A tryptophan on one of the target's strands, with a cluster of arginines nearby, marked the site on this phage head-tail joining protein. The binder was a helical miniprotein of 78 residues. All structures here were modeled, and every effect on binding is a prediction drawn from them, not a measurement.

Target sequence: MTGRIKVIRKKTEVVDGRRQQVSSTFYECWCEVQDLATNEKYTALQTGLENTIVFKVRNCKKIEEIRLNLKEFYAEYKGTEFKIYNASPMVSDNRRVLLKCRAGA

Starting binder sequence: SLRELKRELRYYFRLLKAAKNDPKKRKEIGIIMAKLIVKKMPARYKSEGMELIWAIQDVADGEEDDEELEKRFNKIIN

Computed backbone of the complex, before any changes:
Amino acid sequence: MTGRIKVIRKKTEVVDGRRQQVSSTFYECWCEVQDLATNEKYTALQTGLENTIVFKVRNCKKIEEIRLNLKEFYAEYKGTEFKIYNASPMVSDNRRVLLKCRAGA
Amino acid sequence: SLRELKRELRYYFRLLKAAKNDPKKRKEIGIIMAKLIVKKMPARYKSEGMELIWAIQDVADGEEDDEELEKRFNKIIN
Repeated sequence: MTGRIKVIRKKTEVVDGRRQQVSSTFYECWCEVQDLATNEKYTALQTGLENTIVFKVRNCKKIEEIRLNLKEFYAEYKGTEFKIYNASPMVSDNRRVLLKCRAGA
Repeated sequence: SLRELKRELRYYFRLLKAAKNDPKKRKEIGIIMAKLIVKKMPARYKSEGMELIWAIQDVADGEEDDEELEKRFNKIIN
């Protein structure tokens, strides 16, 4: 299924001696929406990592930045925000990256 | 139909070229072209449609030449 996501970057910055979270749209892209593989779904259910979704996207310089700073990045899809917990290029086709995401508990 | 989709994409591709100095408009046109592919690309060409959508994004973002997009479109559809 073809979809569109916004990649949101959240950083804590110090402004005038105060800590504040700054959110911005880092990247927007078209994707193929996928479920986890069946064995990954069973593992997620057993560990409490339900509500997982996968976005297949083109590999580009923006994706490299996301992979290097995973803790800062979220994906917004159809109004729901998901935490990106993995952003690895596909072994069979390194032009594509799977963004593995989960919703909050 | 595929013939209708190709005709519509050619129209928007012409608009994309005309907006070469307006990055915001190029992104908007790219989104329109991608939505047309999502809506009208036959199911038997779903994978090729996704590749074309990604190519449109490359061109709209200035990472590839406009002419390469037209070449990719004609190659995918014949």

At the start, the target's W30 lay against A34 and K35 from the binder's second helix and M50 and I53 from its third. Binder W54 and Q57 hydrogen-bonded to the backbone of the strand carrying that tryptophan. Binder D58, D61 and E63 formed salt bridges with target R58, and binder E51 paired with target R96. Each design was made from, and compared with, the best one so far, called the template. All mutations were in the binder.

M50->Y had a negative predicted effect. The methionine had rested against target T2, W30 and C31. Tyrosine hydrogen-bonded to T2 and touched target E32 but left W30 and C31. Binder K46 gained a salt bridge to E32, while Q57 lost its bond to the backbone of target E28. A flexible side chain may have fitted this spot better than a rigid ring.

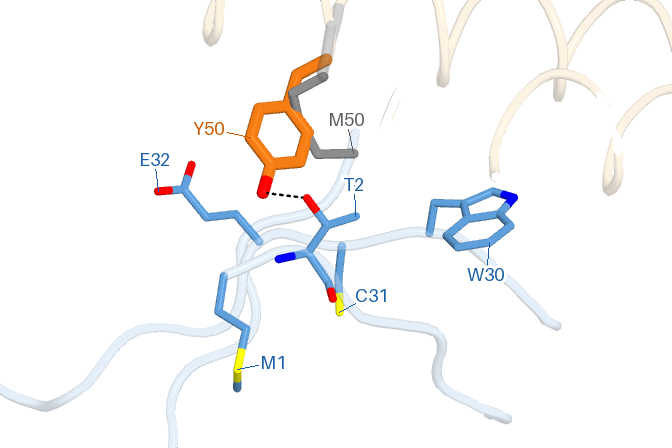
M50->Y, with the old side chain in gray, the new one in orange, and target M1, T2, W30, C31 and E32 in blue. Here and below, any dashes link polar atoms that lie close in one sampled model; the text counts only contacts that most of the models share.

With I53->T + E63->Q, the design was far less likely to bind, by the model, and could not be placed reliably on the target. Isoleucine had given target W30 a nonpolar surface, and glutamate had paired with target R58. The smaller, polar threonine and the uncharged glutamine could each have weakened a contact, but their shares could not be separated.

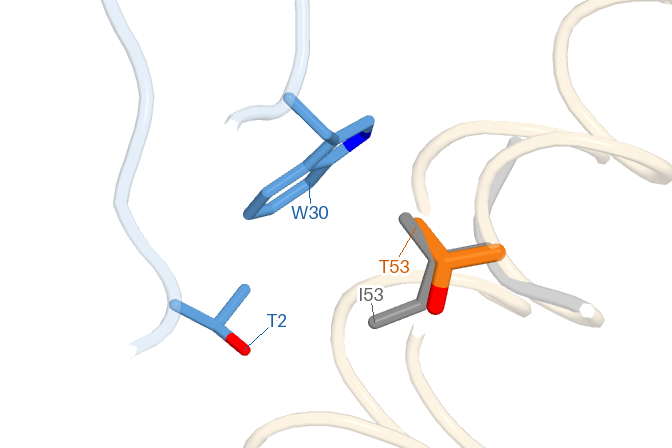
I53->T beside target T2 and W30.

I31->Y + K46->E + I53->T came out negative in the prediction. Tyrosine kept the isoleucine's contact with target R4 and added W30, which threonine also still touched. Where lysine had only grazed target M1, glutamate bonded to the backbone of M1 and T2, and binder D58 gained a salt bridge to target R95. However, binder W54 lost its bond to the W30 backbone, and Q57 lost its bonds to target Y27 and the E28 backbone. These central losses may have outweighed the gains.

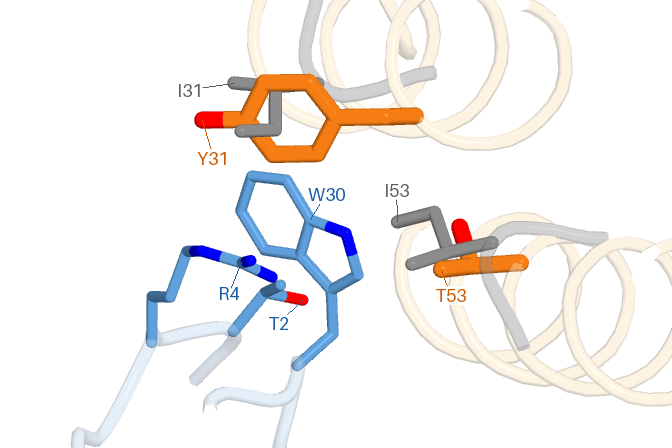
I31->Y + I53->T with target T2, R4 and W30.

For Q57->Y, the predicted effect was strongly negative, and no dependable binding mode emerged. Glutamine had lain against target C29 while hydrogen-bonding to Y27 and to the backbone of E28 and W30. Its amide can donate and accept hydrogen bonds along a strand, an arrangement that tyrosine probably could not reproduce.

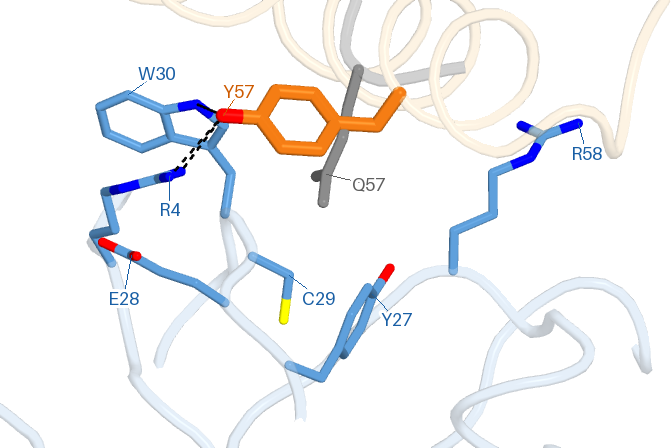
Q57->Y among target Y27, E28, C29, W30 and R58.

Q57->W made binding less likely, by the model. Tryptophan touched target R4, C29 and W30 and kept the bond to the E28 backbone, but gave up the bonds to Y27 and the W30 backbone. Its ring NH apparently did part of the amide's work, which could explain why it fared better than tyrosine despite being larger.

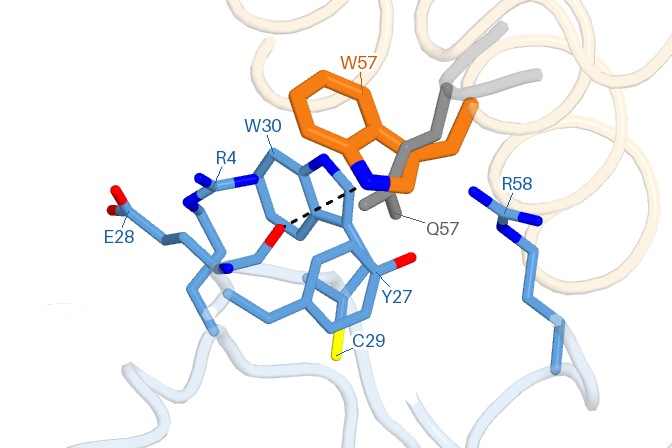
Q57->W with target R4, Y27, E28, C29 and W30.

K46->Y had a positive predicted effect, and this design replaced the start as the template. Lysine had scarcely reached target M1, whereas tyrosine hydrogen-bonded to the M1 backbone and lay against target E32. Binder M50 lost contact with target W30, but the trade appeared worthwhile, probably because the ring and its hydroxyl anchored a part of the third helix that had been only loosely engaged.

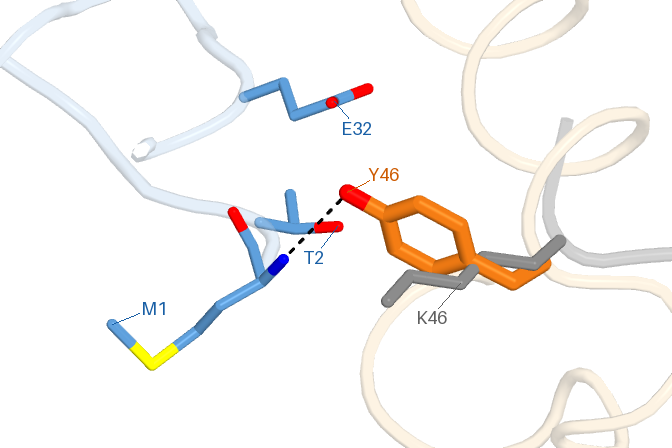
K46->Y next to target M1, T2 and E32.

K35->E + E63->D made the design more likely to bind, by the model, and both mutations entered the template. Residue 35 still leaned on target W30, and residue 63 still formed a salt bridge with target R58. The unchanged contacts did not explain the gain, and this design alone could not assign it to either mutation.

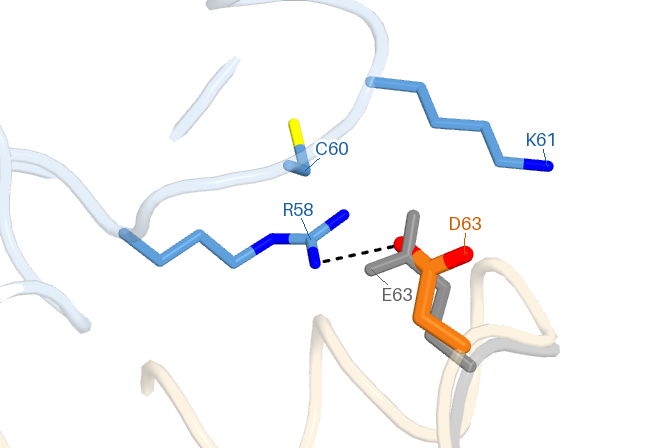
E63->D near target R58, C60 and K61.

The predicted effect of I31->V + W54->F + D63->E was negative. Phenylalanine stayed against target V57, R58 and R96 and met C31, but left E32 and K56. Lacking a ring NH, it also dropped the bond to the target's W30 backbone. Valine only brushed target R4, while glutamate kept the R58 salt bridge. Binder Y46 lost a hydrogen bond to E32, and Q57 lost its bond to the backbone of target E28. Weaker hydrogen bonding was a plausible cause, though no single mutation could be blamed.

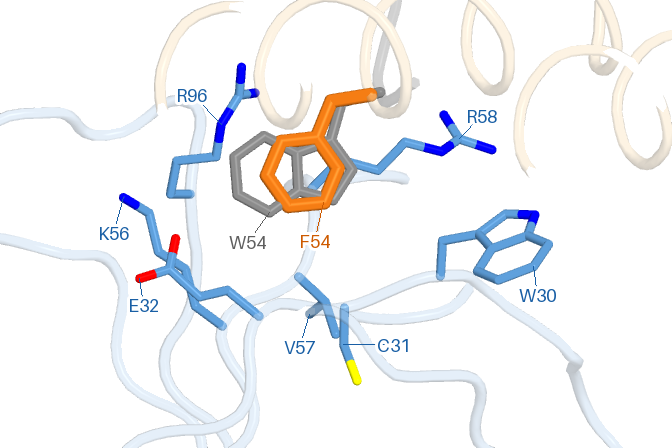
W54->F among target W30, C31, E32, K56, V57, R58 and R96.

I31->V + E35->K + D65->P was positive in the prediction and became the template. Valine loosened the contact with target R4, the restored lysine lay on target W30 as glutamate had, and residue 65 had no lasting contact with the target in either form. Hydrogen bonds from binder Y46 to target E32 and from binder Q57 to the W30 backbone disappeared, so the contacts offered no reason for the improvement. Proline might have stiffened the loop carrying binder D63, but it was never tested alone.

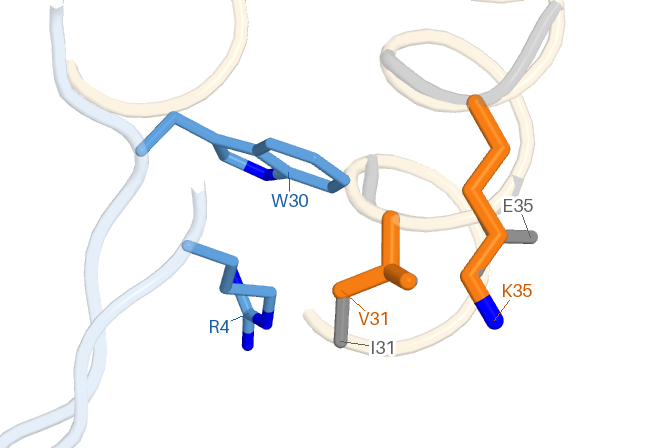
I31->V + E35->K beside target R4 and W30.

W54->A left the design much less likely to bind, by the model, with no trustworthy placement on the target. The tryptophan had bonded to the backbone of target W30 and spread across E32, K56, V57, R58 and R96. A methyl group could supply neither the bond nor that surface, which suggested that binder W54 was a main anchor.

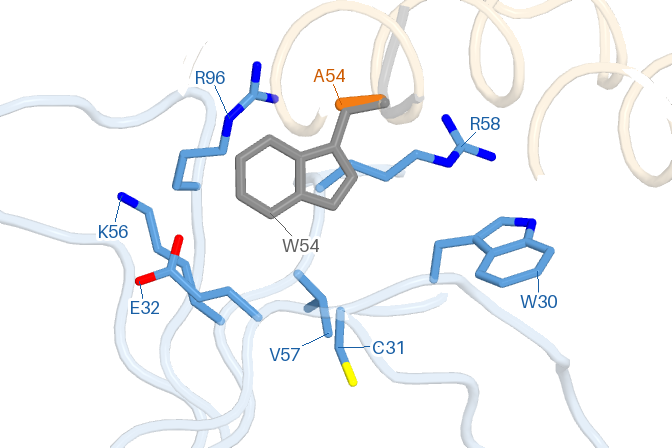
W54->A laid onto the template's pose, with target W30, E32, K56, V57, R58 and R96.

Q57->I + D58->H + D63->S had a strongly negative predicted effect, and the model settled on no convincing complex. In the template, glutamine had bonded to the backbone of target E28, and both aspartates had paired with target R58. Isoleucine's side chain cannot hydrogen-bond, and neither histidine nor serine supplies a negative charge, so either kind of loss, or both, could have been responsible.

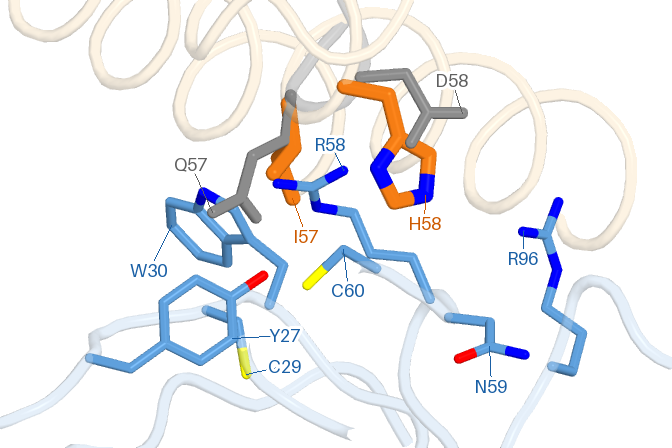
Q57->I + D58->H laid onto the template's pose, with target Y27, C29, W30, R58 and R96.

By the model, Q57->N made binding far less likely. Asparagine kept the amide on a side chain one carbon shorter. It still touched target R58 but lost C29 and the bond to the E28 backbone, and binder W54 slipped off target V57. The position seemed to require enough length to reach the strand as well as a polar group.

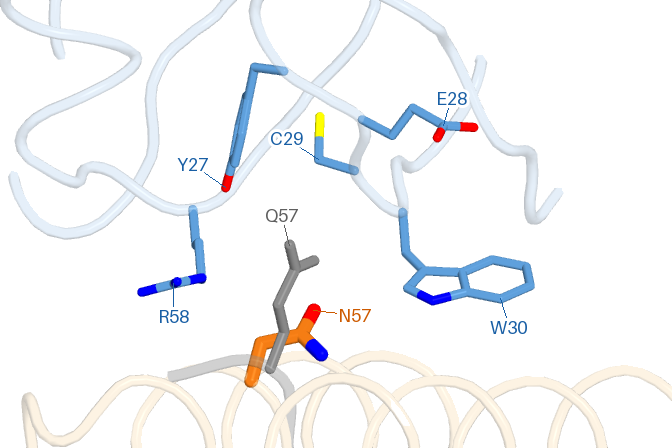
Q57->N with target Y27, E28, C29, W30 and R58.

For M50->K + Q57->V, the prediction was sharply negative and the binder's placement was uncertain. Lysine put a charge where methionine had fitted against target T2, C31 and E32, and valine could not replace glutamine's bond to the backbone of target E28. The result agreed with the other substitutions at binder position 57, but the lysine's own contribution remained unknown.

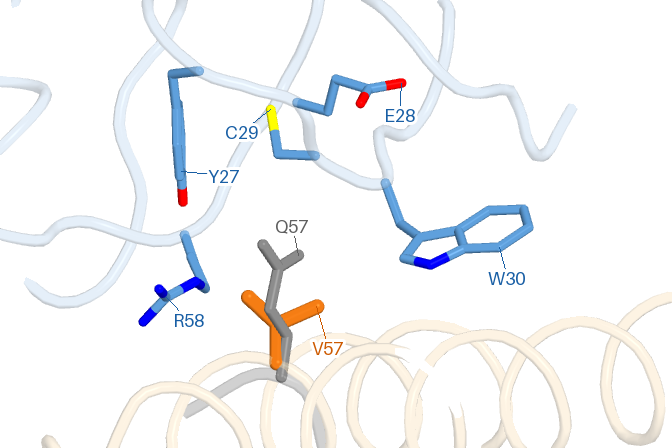
Q57->V laid onto the template's pose, with target Y27, E28, C29, W30 and R58.

A34->G + W54->Y + D63->E gave a large negative predicted effect. Tyrosine exchanged the tryptophan's bond to the target's W30 backbone for bonds to target E32 and the K56 backbone, and no longer lay against V57. Glycine nearly lost touch with W30, as did glutamate with target R58. Binder Y46 left target M1 and bonded to E32, M50 left target C31, and Q57 regained its bond to the W30 backbone. The new bonds apparently did not repay the lost packing and salt bridge.

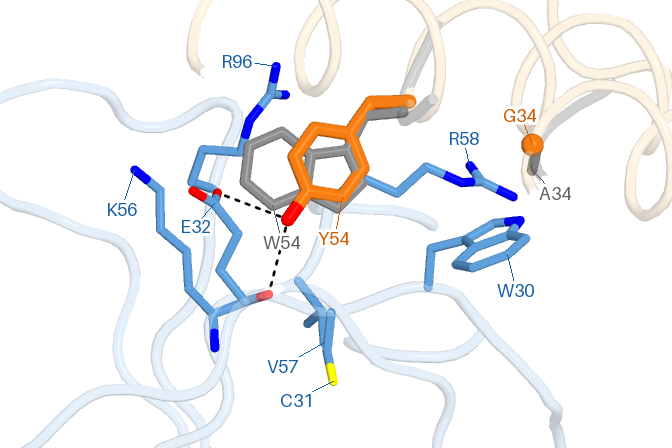
A34->G + W54->Y among target W30, C31, E32, K56, V57 and R58.

With W54->Y + D63->L, binding was much less likely, by the model. Tyrosine again bonded to the backbone of target K56 instead of W30. Leucine gave up the salt bridge with target R58 and only skimmed Y27, while binder K27 paired with target E28 but approached the like charge of target R4. As in the previous design, binder Y46 and M50 lost target M1 and C31, respectively. The repetition hinted that tyrosine reseated the third helix, although both designs also changed position 63.

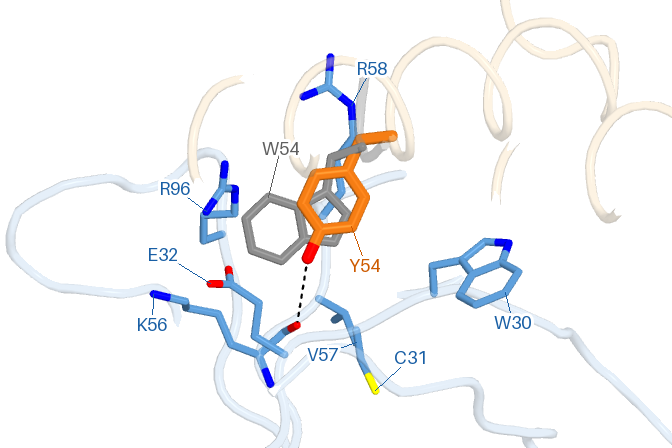
W54->Y with target W30, C31, K56, V57, R58 and R96.

D63->E alone had a negative predicted effect, so aspartate stayed. Both acids formed a salt bridge with target R58, leaving the contacts silent on the cause. The shorter side chain may have held its charge in place with less freedom to move. This result also suggested that aspartate had contributed to the earlier gain from K35->E + E63->D.

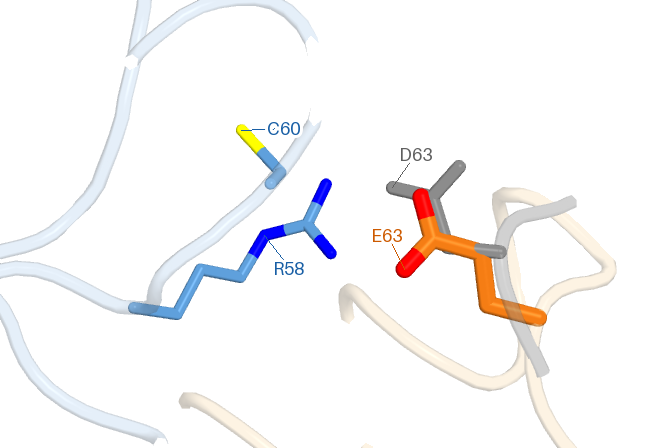
D63->E beside target R58 and C60.

The best design overall carried I31->V + K46->Y + E63->D + D65->P, with position 35 back at its original lysine. By the model, it was far more likely to bind than the start, and its interface was predicted with confidence.

Final binder sequence: SLRELKRELRYYFRLLKAAKNDPKKRKEIGVIMAKLIVKKMPARYYSEGMELIWAIQDVADGDEPDEELEKRFNKIIN

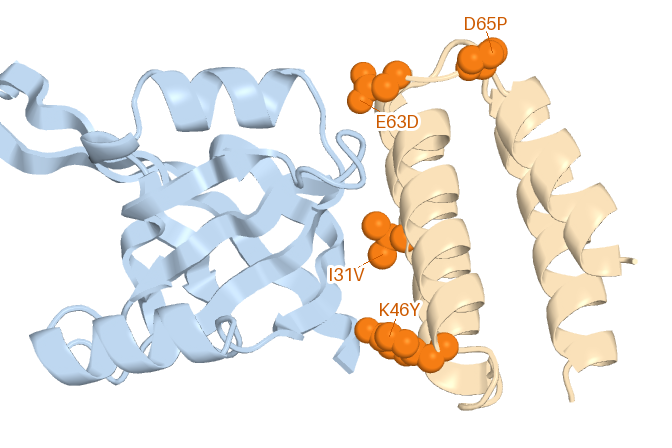
The whole final complex, with the target in pale blue, the binder in pale orange and the side chains that differ from the start as orange spheres.

The predictions favored a binder helix that presented tryptophan at 54 and glutamine at 57 to the target's E28 to W30 backbone, the first supplying a broad ring and a hydrogen bond, the second an amide with sufficient reach. Every design that replaced either fared worse. Tyrosine at binder position 46 extended the interface to target M1 and E32, and methionine was preferred to tyrosine at 50. Binder A34, K35, V38 and I53 surrounded target W30, although the evidence against glycine at 34 and threonine at 53 came only from combined mutations.

Around target R58, the predictions favored the acidic set of binder D58, D61 and D63, with aspartate ahead of glutamate at 63, while binder E51 paired with target R95 and R96. Binder V31 and P65 were supported only as part of a combination. Like charges remained close between binder E51 and target D93, and between binder R72 and target R95, and neither pairing was tested. The models argued most strongly against removing the ring at binder position 54, shortening the side chain at 57 or making it tyrosine, and combinations that stripped acids from around target R58.